# Mutating a minibinder against a MaoC-like domain-containing protein

Target, a MaoC-like domain-containing protein from the Terrabacteria group: MTLPAPSDLIGRSHVSDWLEIDAEHLAAFSRGSYLEPDRVDLTISQNNAFGPTLVDGFLLLSLLVYFDFSEPFVSIEGGYGLNYGTDRVRFTTPVFVGDRVRLKRTVLEAEVKTPTRTLVTLDTELELEKSGDTAMYARWLYLLIDRKAEEASDAQ

Starting minibinder, 93 residues: GDIEVELVAQREAEDKKGRKYLSQALKVKVKKGDLSEDEAFDLALDAAEKYVREVAKAKGLDPDEAVPGDFLIIASDIDEDYYSFIINGLIRL

Co-folded model of the target and the binder:
Amino acid sequence: MTLPAPSDLIGRSHVSDWLEIDAEHLAAFSRGSYLEPDRVDLTISQNNAFGPTLVDGFLLLSLLVYFDFSEPFVSIEGGYGLNYGTDRVRFTTPVFVGDRVRLKRTVLEAEVKTPTRTLVTLDTELELEKSGDTAMYARWLYLLIDRKAEEASDAQ
Amino acid sequence: GDIEVELVAQREAEDKKGRKYLSQALKVKVKKGDLSEDEAFDLALDAAEKYVREVAKAKGLDPDEAVPGDFLIIASDIDEDYYSFIINGLIRL
């Protein structure tokens, strides 16, 4: 199995199923990100005008990895993708507990780094079900790696 | 004109010390023209501050205790002509 050519990747797109953001996961994110009252002063955040059900932007960003696992998009047999980082992230519409979001992904760019590694730039948007508005834009850098080909090369 | 400010949410809130605030979420649209996003954001902060200070004055509160808030949302709904920000302001009651 070889990596797809850039011309085969560029322009591919996908729209995920809806995901509901619930209070349990919001609370777990706060604990997981150390945003706890015994560690930091959350007074201003807790006084935000939207109230306590406002979902953290970085929780939304983390969903890129969730959807990569739950609805694989540019995966390959015998390989994997790495979260290489982001270029641009913007949070554009507030999301609240009980809202549903889905991920739209499009391959914007693909660059061969080595015969076994291709850097894919994904244009991603989280869409908010109740309004159709975009909740988040992220330009996601996704490194495709042909593991079998790398293992064969290393053995030589 | 080139900058539009819209109140999109507000509520009264109280901190751990019992101090009361009016918290406002302001959507600020800044016409792109030749502005960079950073330049537009600086203008949006100025507009939000002016807005919350005027609200404070209209309510008989101290405008010097009105400040822009602590979070930002940029570029709502991909607009070719405007940058959009959501800026939270706090006014001590």

The target site includes a helical stretch from Thr43 to Asn47, a loop containing Ala49, Phe50 and Leu54, and a strand bearing Arg88, Arg90 and Phe91 that leads into Thr92, Thr93 and Pro94. All structures and outcomes here are computed predictions, and none comes from an assay. Each mutant is compared with the parent sequence, meaning the best design up to that point. Mutations are always in the binder.

## A25Q

Binder Ala25, in strand 2, rests against target Phe50. A25Q underperforms in silico, and the mutant cannot be placed reliably on the target. A longer, polar side chain probably fits poorly where a methyl group meets the aromatic ring.

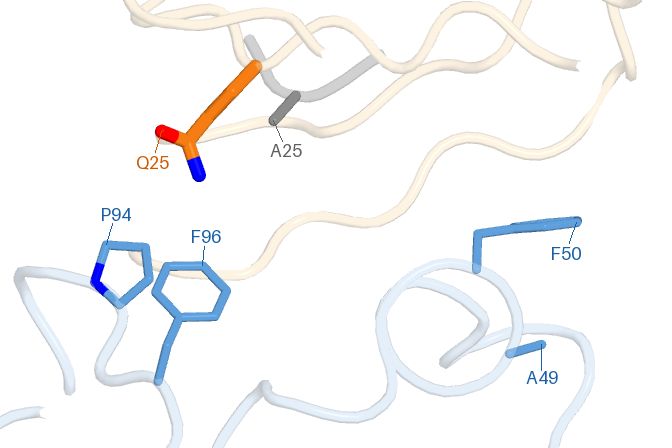
A25Q near target Ala49, Phe50, Pro94 and Phe96, with the old side chain gray, the new one orange and target residues blue. Throughout, dashed lines are the polar contacts of just the one model drawn; some don't hold up in repeat predictions, and the text doesn't count them.

## E14D + S76A

Binder Glu14 grazes target Asn47, and Ser76, in strand 3, contacts target Thr92. The pair is predicted to strengthen binding greatly and becomes the parent sequence.

Asp14 remains peripheral, while Ala76 makes a backbone-to-backbone hydrogen bond with target Phe91, as binder Ile74 did at the start. Ile74 gains target Phe50, and binder Ile73 leaves target Thr92 through Pro94. Strand 3 appears to have shifted into a better register, though neither mutation is tested alone.

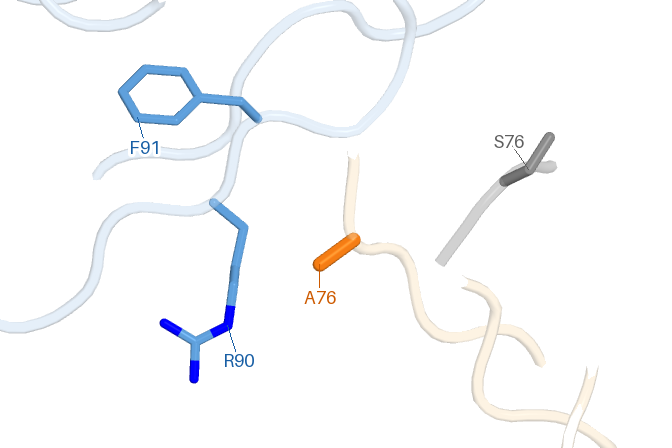
S76A beside target Arg90 and Phe91, with the old binder laid onto the new pose.

## D14A

Binder Asp14 only brushes target Asn47. D14A performs about the same in silico and is not kept. Alanine makes equally marginal contact, suggesting that the acid here contributes little.

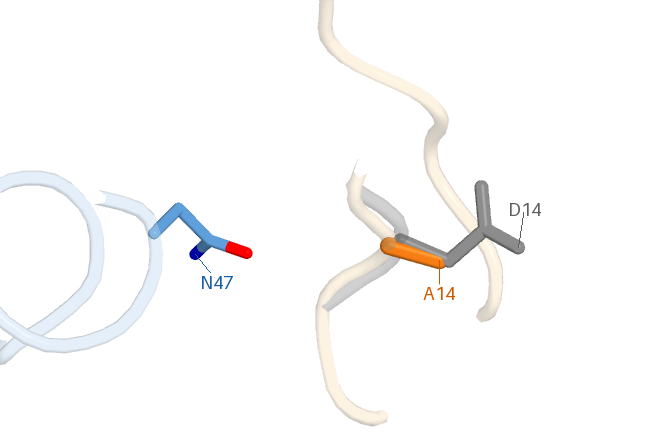
D14A next to target Asn47.

## I78E

Binder Ile78, in strand 3, lies just within reach of target Arg88. The mutant is superior by the score, so Glu78 joins the parent sequence. Its contact with Arg88 is still faint in this model, and binder Leu90 loses target Asn47. The likely benefit is electrostatic, since a carboxylate suits an arginine neighbor better than a hydrocarbon does.

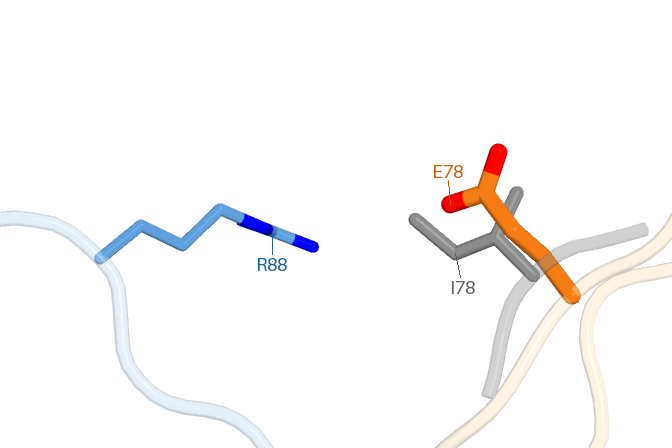
I78E next to target Arg88.

## A13V + P68N + G69P + A75V

Binder Ala13 touches target Asn47 and Ala75 touches target Thr92, while loop residues Pro68 and Gly69 have no lasting contact. This mutant outperforms the parent sequence in silico, and all four mutations carry forward.

Val75 spans target Thr92, Thr93 and Pro94. Val13 stays against target Asn47, now joined by binder Tyr21 and Leu90. Asn68 skims target Thr43, and Pro69 stays clear of the interface. Valine favors strands and adds nonpolar surface, which may help, but the credit cannot be divided. In this model, binder Glu78 forms a salt bridge with target Arg88.

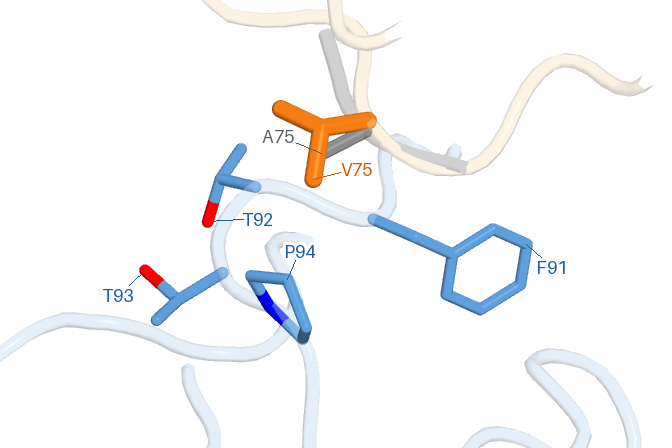
A75V with target Phe91, Thr92, Thr93 and Pro94.

## V75W

Binder Val75 lies across target Thr92, Thr93 and Pro94. V75W is predicted to weaken binding sharply. Tryptophan keeps only Pro94, and binder Arg11, Glu37 and Ile74 lose contacts with target Gln46, Arg88 and Leu54, respectively. The indole seems too bulky, disturbing the fit well beyond its own position.

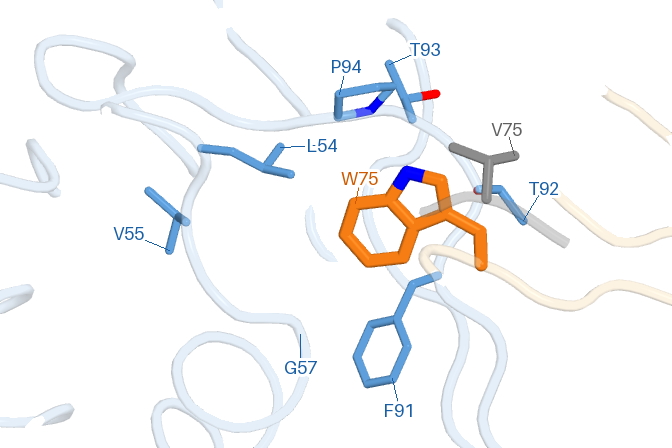
V75W among target Leu54, Val55, Gly57 and Phe91 through Pro94.

## A25L + N68P + L72I + A76K

Binder Ala25 meets target Phe50, and Ala76 pairs with the backbone of target Phe91. Asn68 and Leu72 lightly touch the target around Thr43 and Ile44. The mutant is far inferior by the score and yields no dependable binding pose. Together with A25Q, this suggests little room at position 25, although Lys76, brought near the target's arginines, could also be responsible.

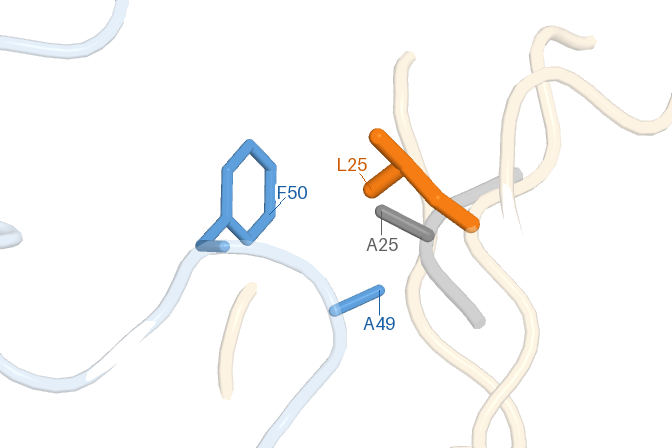
A25L beside target Ala49 and Phe50.

## A9P + R11S + D70S + D77G

Binder Ala9 contacts target Ala49 and Phe50. Arg11 hydrogen-bonds to the backbone of target Gln46 and Asn48 and lies along Ala49 and Gly51. Asp70 grazes target Ile44, and Asp77 leans on target Thr92. The combination underperforms heavily in silico.

Pro9 disengages, Ser11 makes neither hydrogen bond, Gly77 hardly reaches Thr92, and Ser70 stays marginal. Binder Ala25 also loses Phe50. Serine is probably too short to replace arginine, and proline and glycine may destabilize their strands.

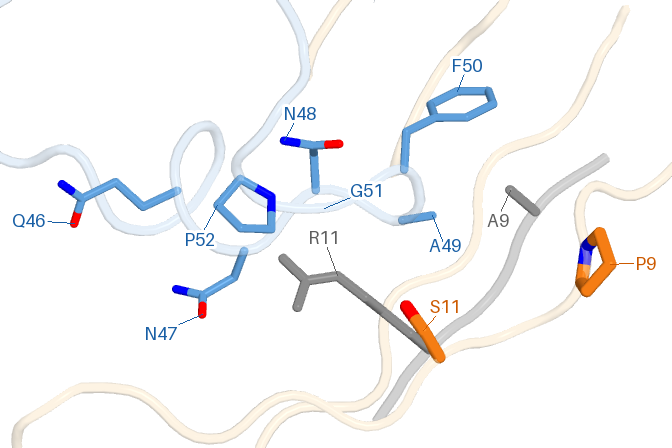
R11S and A9P along target Gln46 through Pro52.

## Q10L + E37I + V75F + E78F

Binder Glu37, in helix 1, forms salt bridges with target Arg88 and Arg90, and Glu78 with Arg88. Val75 covers target Thr92 through Pro94, while Gln10 skims target Ala49. Predicted binding weakens greatly.

Ile37 and Phe78 make no sustained contact. Phe75 keeps valine's partners, though binder Ile86 loses Pro94, and Leu10 remains peripheral. Losing the salt bridges is the simplest explanation, with crowding at position 75 a possible addition.

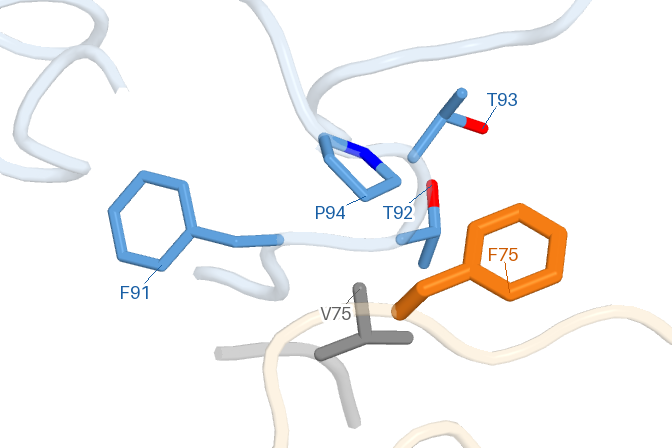
V75F with target Phe91, Thr92, Thr93 and Pro94.

## A9R + V13S + I74L + L90N

Binder Ala9 touches target Ala49 and Phe50, and Val13 touches target Asn47. Ile74 nestles among target Phe50, Leu54 and Pro94, and Leu90 covers target Thr43, Ile44 and Asn47. By the score, this mutant is much inferior.

Arg9 keeps alanine's partners, and Ser13 and Asn90 both hydrogen-bond to Asn47. However, Leu74 and binder Ile86 lose Pro94, and binder Ser23 loses its bond to Ala49. The new polar contacts apparently do not repay the lost packing, perhaps because water satisfies those groups just as well.

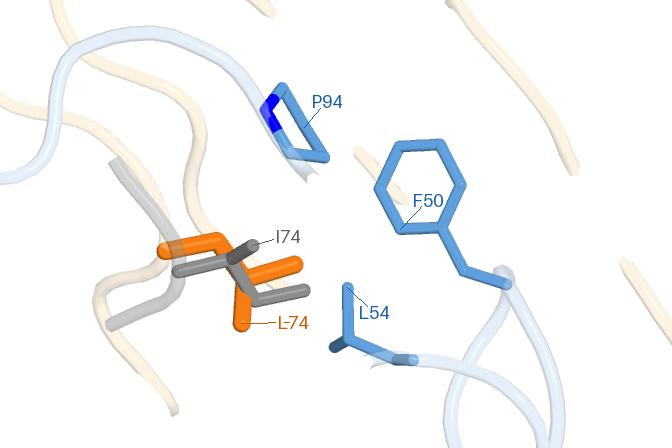
I74L with target Phe50, Leu54 and Pro94.

## S23Q + Q24L + L72V + I74F

Binder Ser23 hydrogen-bonds to the backbone of target Asn47 and Ala49, and Ile74 sits against target Phe50, Leu54 and Pro94. Gln24 and Leu72 have only glancing contacts. The mutant underperforms by a wide margin in silico, and its placement is uncertain. Gln23 or Phe74 may overfill a snug position, but there is no reliable structure to confirm either.

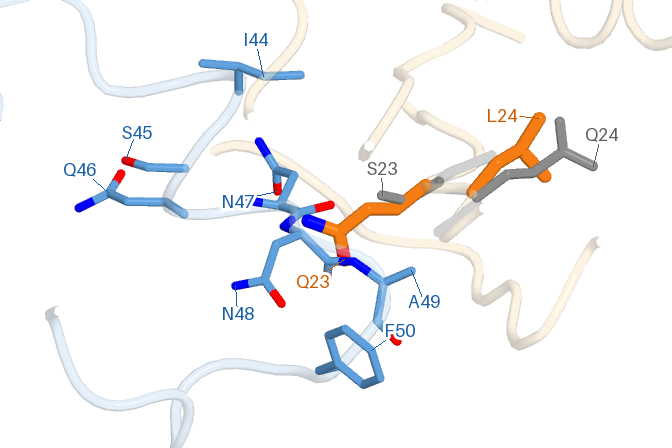
S23Q and Q24L near target Ile44 through Phe50, with the mutant laid onto the parent sequence's pose.

## D15A + N68G + I74T + L90A

Binder Asp15 and Asn68 brush target Asn47 and Thr43, respectively. Ile74 contacts target Phe50, Leu54 and Pro94, and Leu90 contacts target Thr43, Ile44 and Asn47. These mutations are predicted to weaken binding substantially.

Thr74 retains only faint contacts, Ala90 and Gly68 have no persistent ones, and Ala15 stays marginal. Binder Tyr21, Ser23 and Asn88 also lose contacts with target Asn47 through Ala49. Shrinking two hydrophobic side chains likely leaves the interface underfilled.

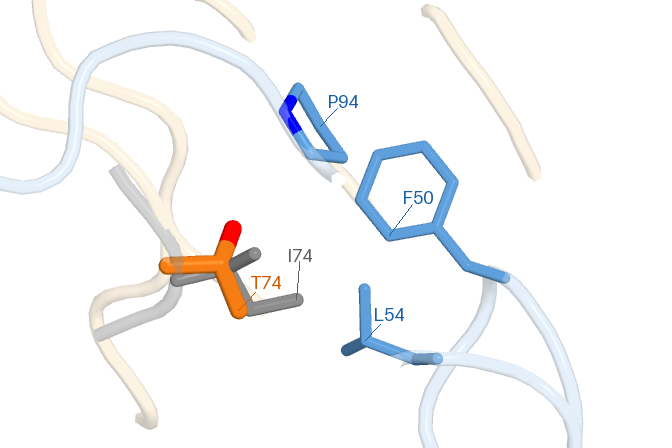
I74T with target Phe50, Leu54 and Pro94.

## Q24L + E37R

Binder Gln24 grazes target Ala49, while Glu37 pairs with target Arg88 and Arg90. The result is inferior by the score. Leu24 is as peripheral as glutamine, whereas Arg37 gives up both salt bridges and puts a positive charge near Arg90. That reversal is the more probable cause.

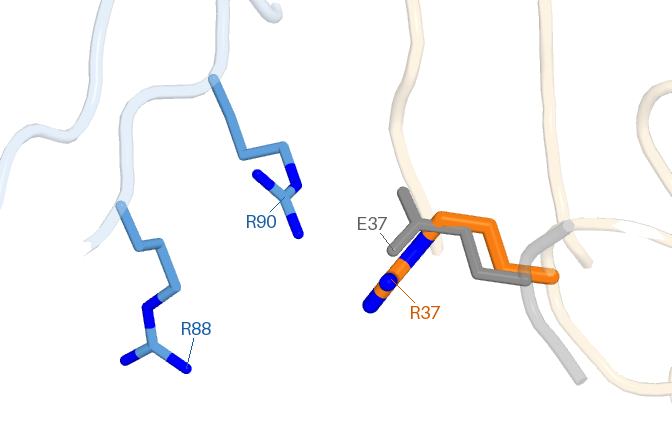
E37R near target Arg88 and Arg90.

## R11I + D15V + E78W + I86V

Binder Arg11 bonds to the backbone of target Gln46 and Asn48, and Asp15 skims target Asn47. Glu78 pairs with target Arg88, and Ile86 touches target Phe50 and Pro94. In silico, the mutant underperforms severely.

Ile11 keeps only target Ala49, as its side chain cannot donate hydrogen bonds. Trp78 trades the salt bridge for contact with target Arg90, Val86 no longer reaches Pro94, and Val15 remains at the edge. Added nonpolar surface seems a poor substitute for matched polar partners.

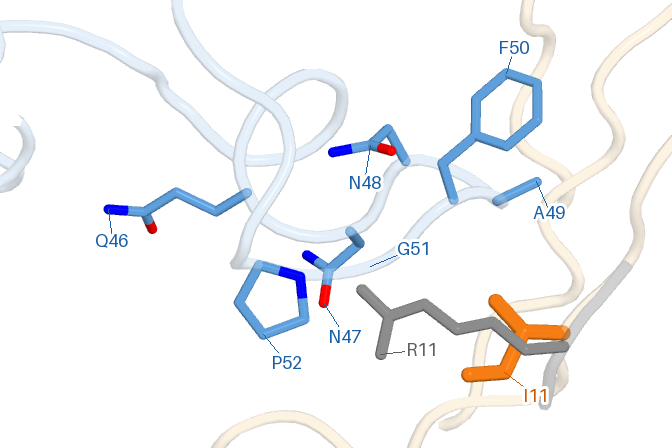
R11I along target Gln46 through Pro52.

## Q24T + N88K

Binder Gln24 lightly touches target Ala49. Asn88, in strand 4, lies against target Asn48 and hydrogen-bonds to the Ala49 backbone. A large weakening of binding is predicted.

Thr24 remains marginal. Lys88 contacts target Ile44 and Asn48 but lacks the hydrogen bond. Binder Tyr21 loses target Thr43 and Asn47, Ile74 loses target Phe50, and Asp15 nears the like-charged target Asp41. The longer lysine may displace the binder, although Thr24 could contribute.

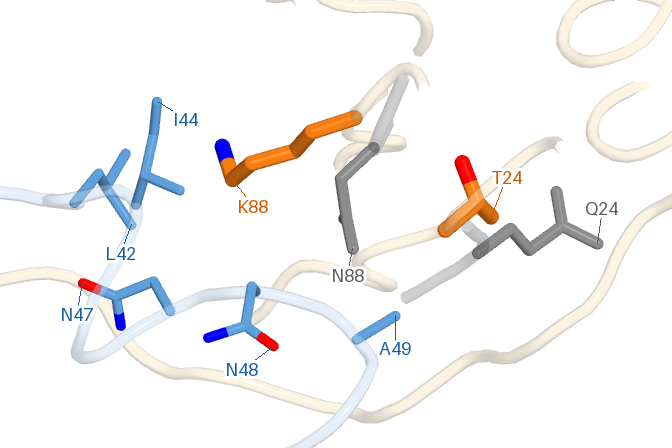
N88K and Q24T near target Leu42, Ile44, Asn47, Asn48 and Ala49.

## Q24E + E37D + F71E + D77Y

Binder Glu37 bridges target Arg88 and Arg90, and Asp77 contacts target Thr92. Gln24 and Phe71 just reach target Ala49 and Ile44, respectively. The mutant proves far inferior by the score, with no trustworthy pose. Asp37 may be too short, or Glu71 may unsettle the binder's fold, but the contacts cannot identify a cause.

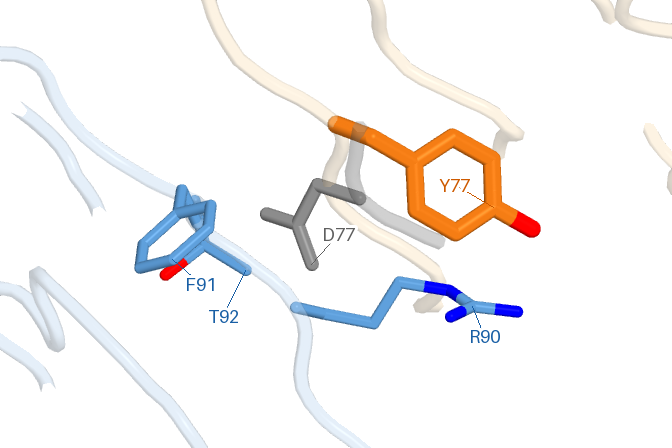
D77Y near target Arg90, Phe91 and Thr92.

## The best design

Final sequence: GDIEVELVAQREVDDKKGRKYLSQALKVKVKKGDLSEDEAFDLALDAAEKYVREVAKAKGLDPDEAVNPDFLIIVADEDEDYYSFIINGLIRL

This design carries A13V + E14D + P68N + G69P + A75V + S76A + I78E. It far outperforms the start in silico, and its interface is predicted with confidence.

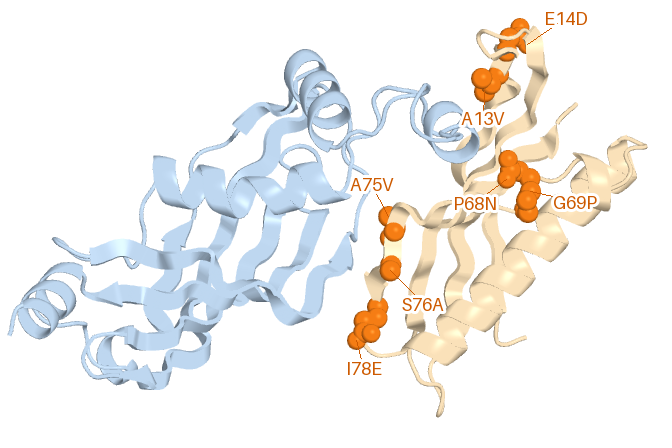
The final complex, with the target pale blue, the binder pale orange and side chains that differ from the start as orange spheres.

## What this target wants

The predictions favor closely fitted nonpolar side chains around target Phe50, Leu54 and Pro94: binder Ala9, Ala25, Ile74, Val75 and Ile86. Binder Val13, Tyr21 and Leu90 add packing around target Asn47, and Ala76 accompanies backbone pairing with target Phe91.

For the target backbone from Gln46 to Ala49, the models favor hydrogen-bond donors of suitable length, namely binder Arg11, Ser23 and Asn88. Opposite target Arg88 and Arg90, they favor glutamates at binder positions 37 and 78.

The predictions argue against larger residues at binder position 25, tryptophan at 75, reshaping 74, trimming 90, and replacing either glutamate with a nonpolar or positive side chain. The evidence is most direct for positions 25, 75 and 78, which are each mutated alone; the other preferences are inferred from contacts and combined mutations.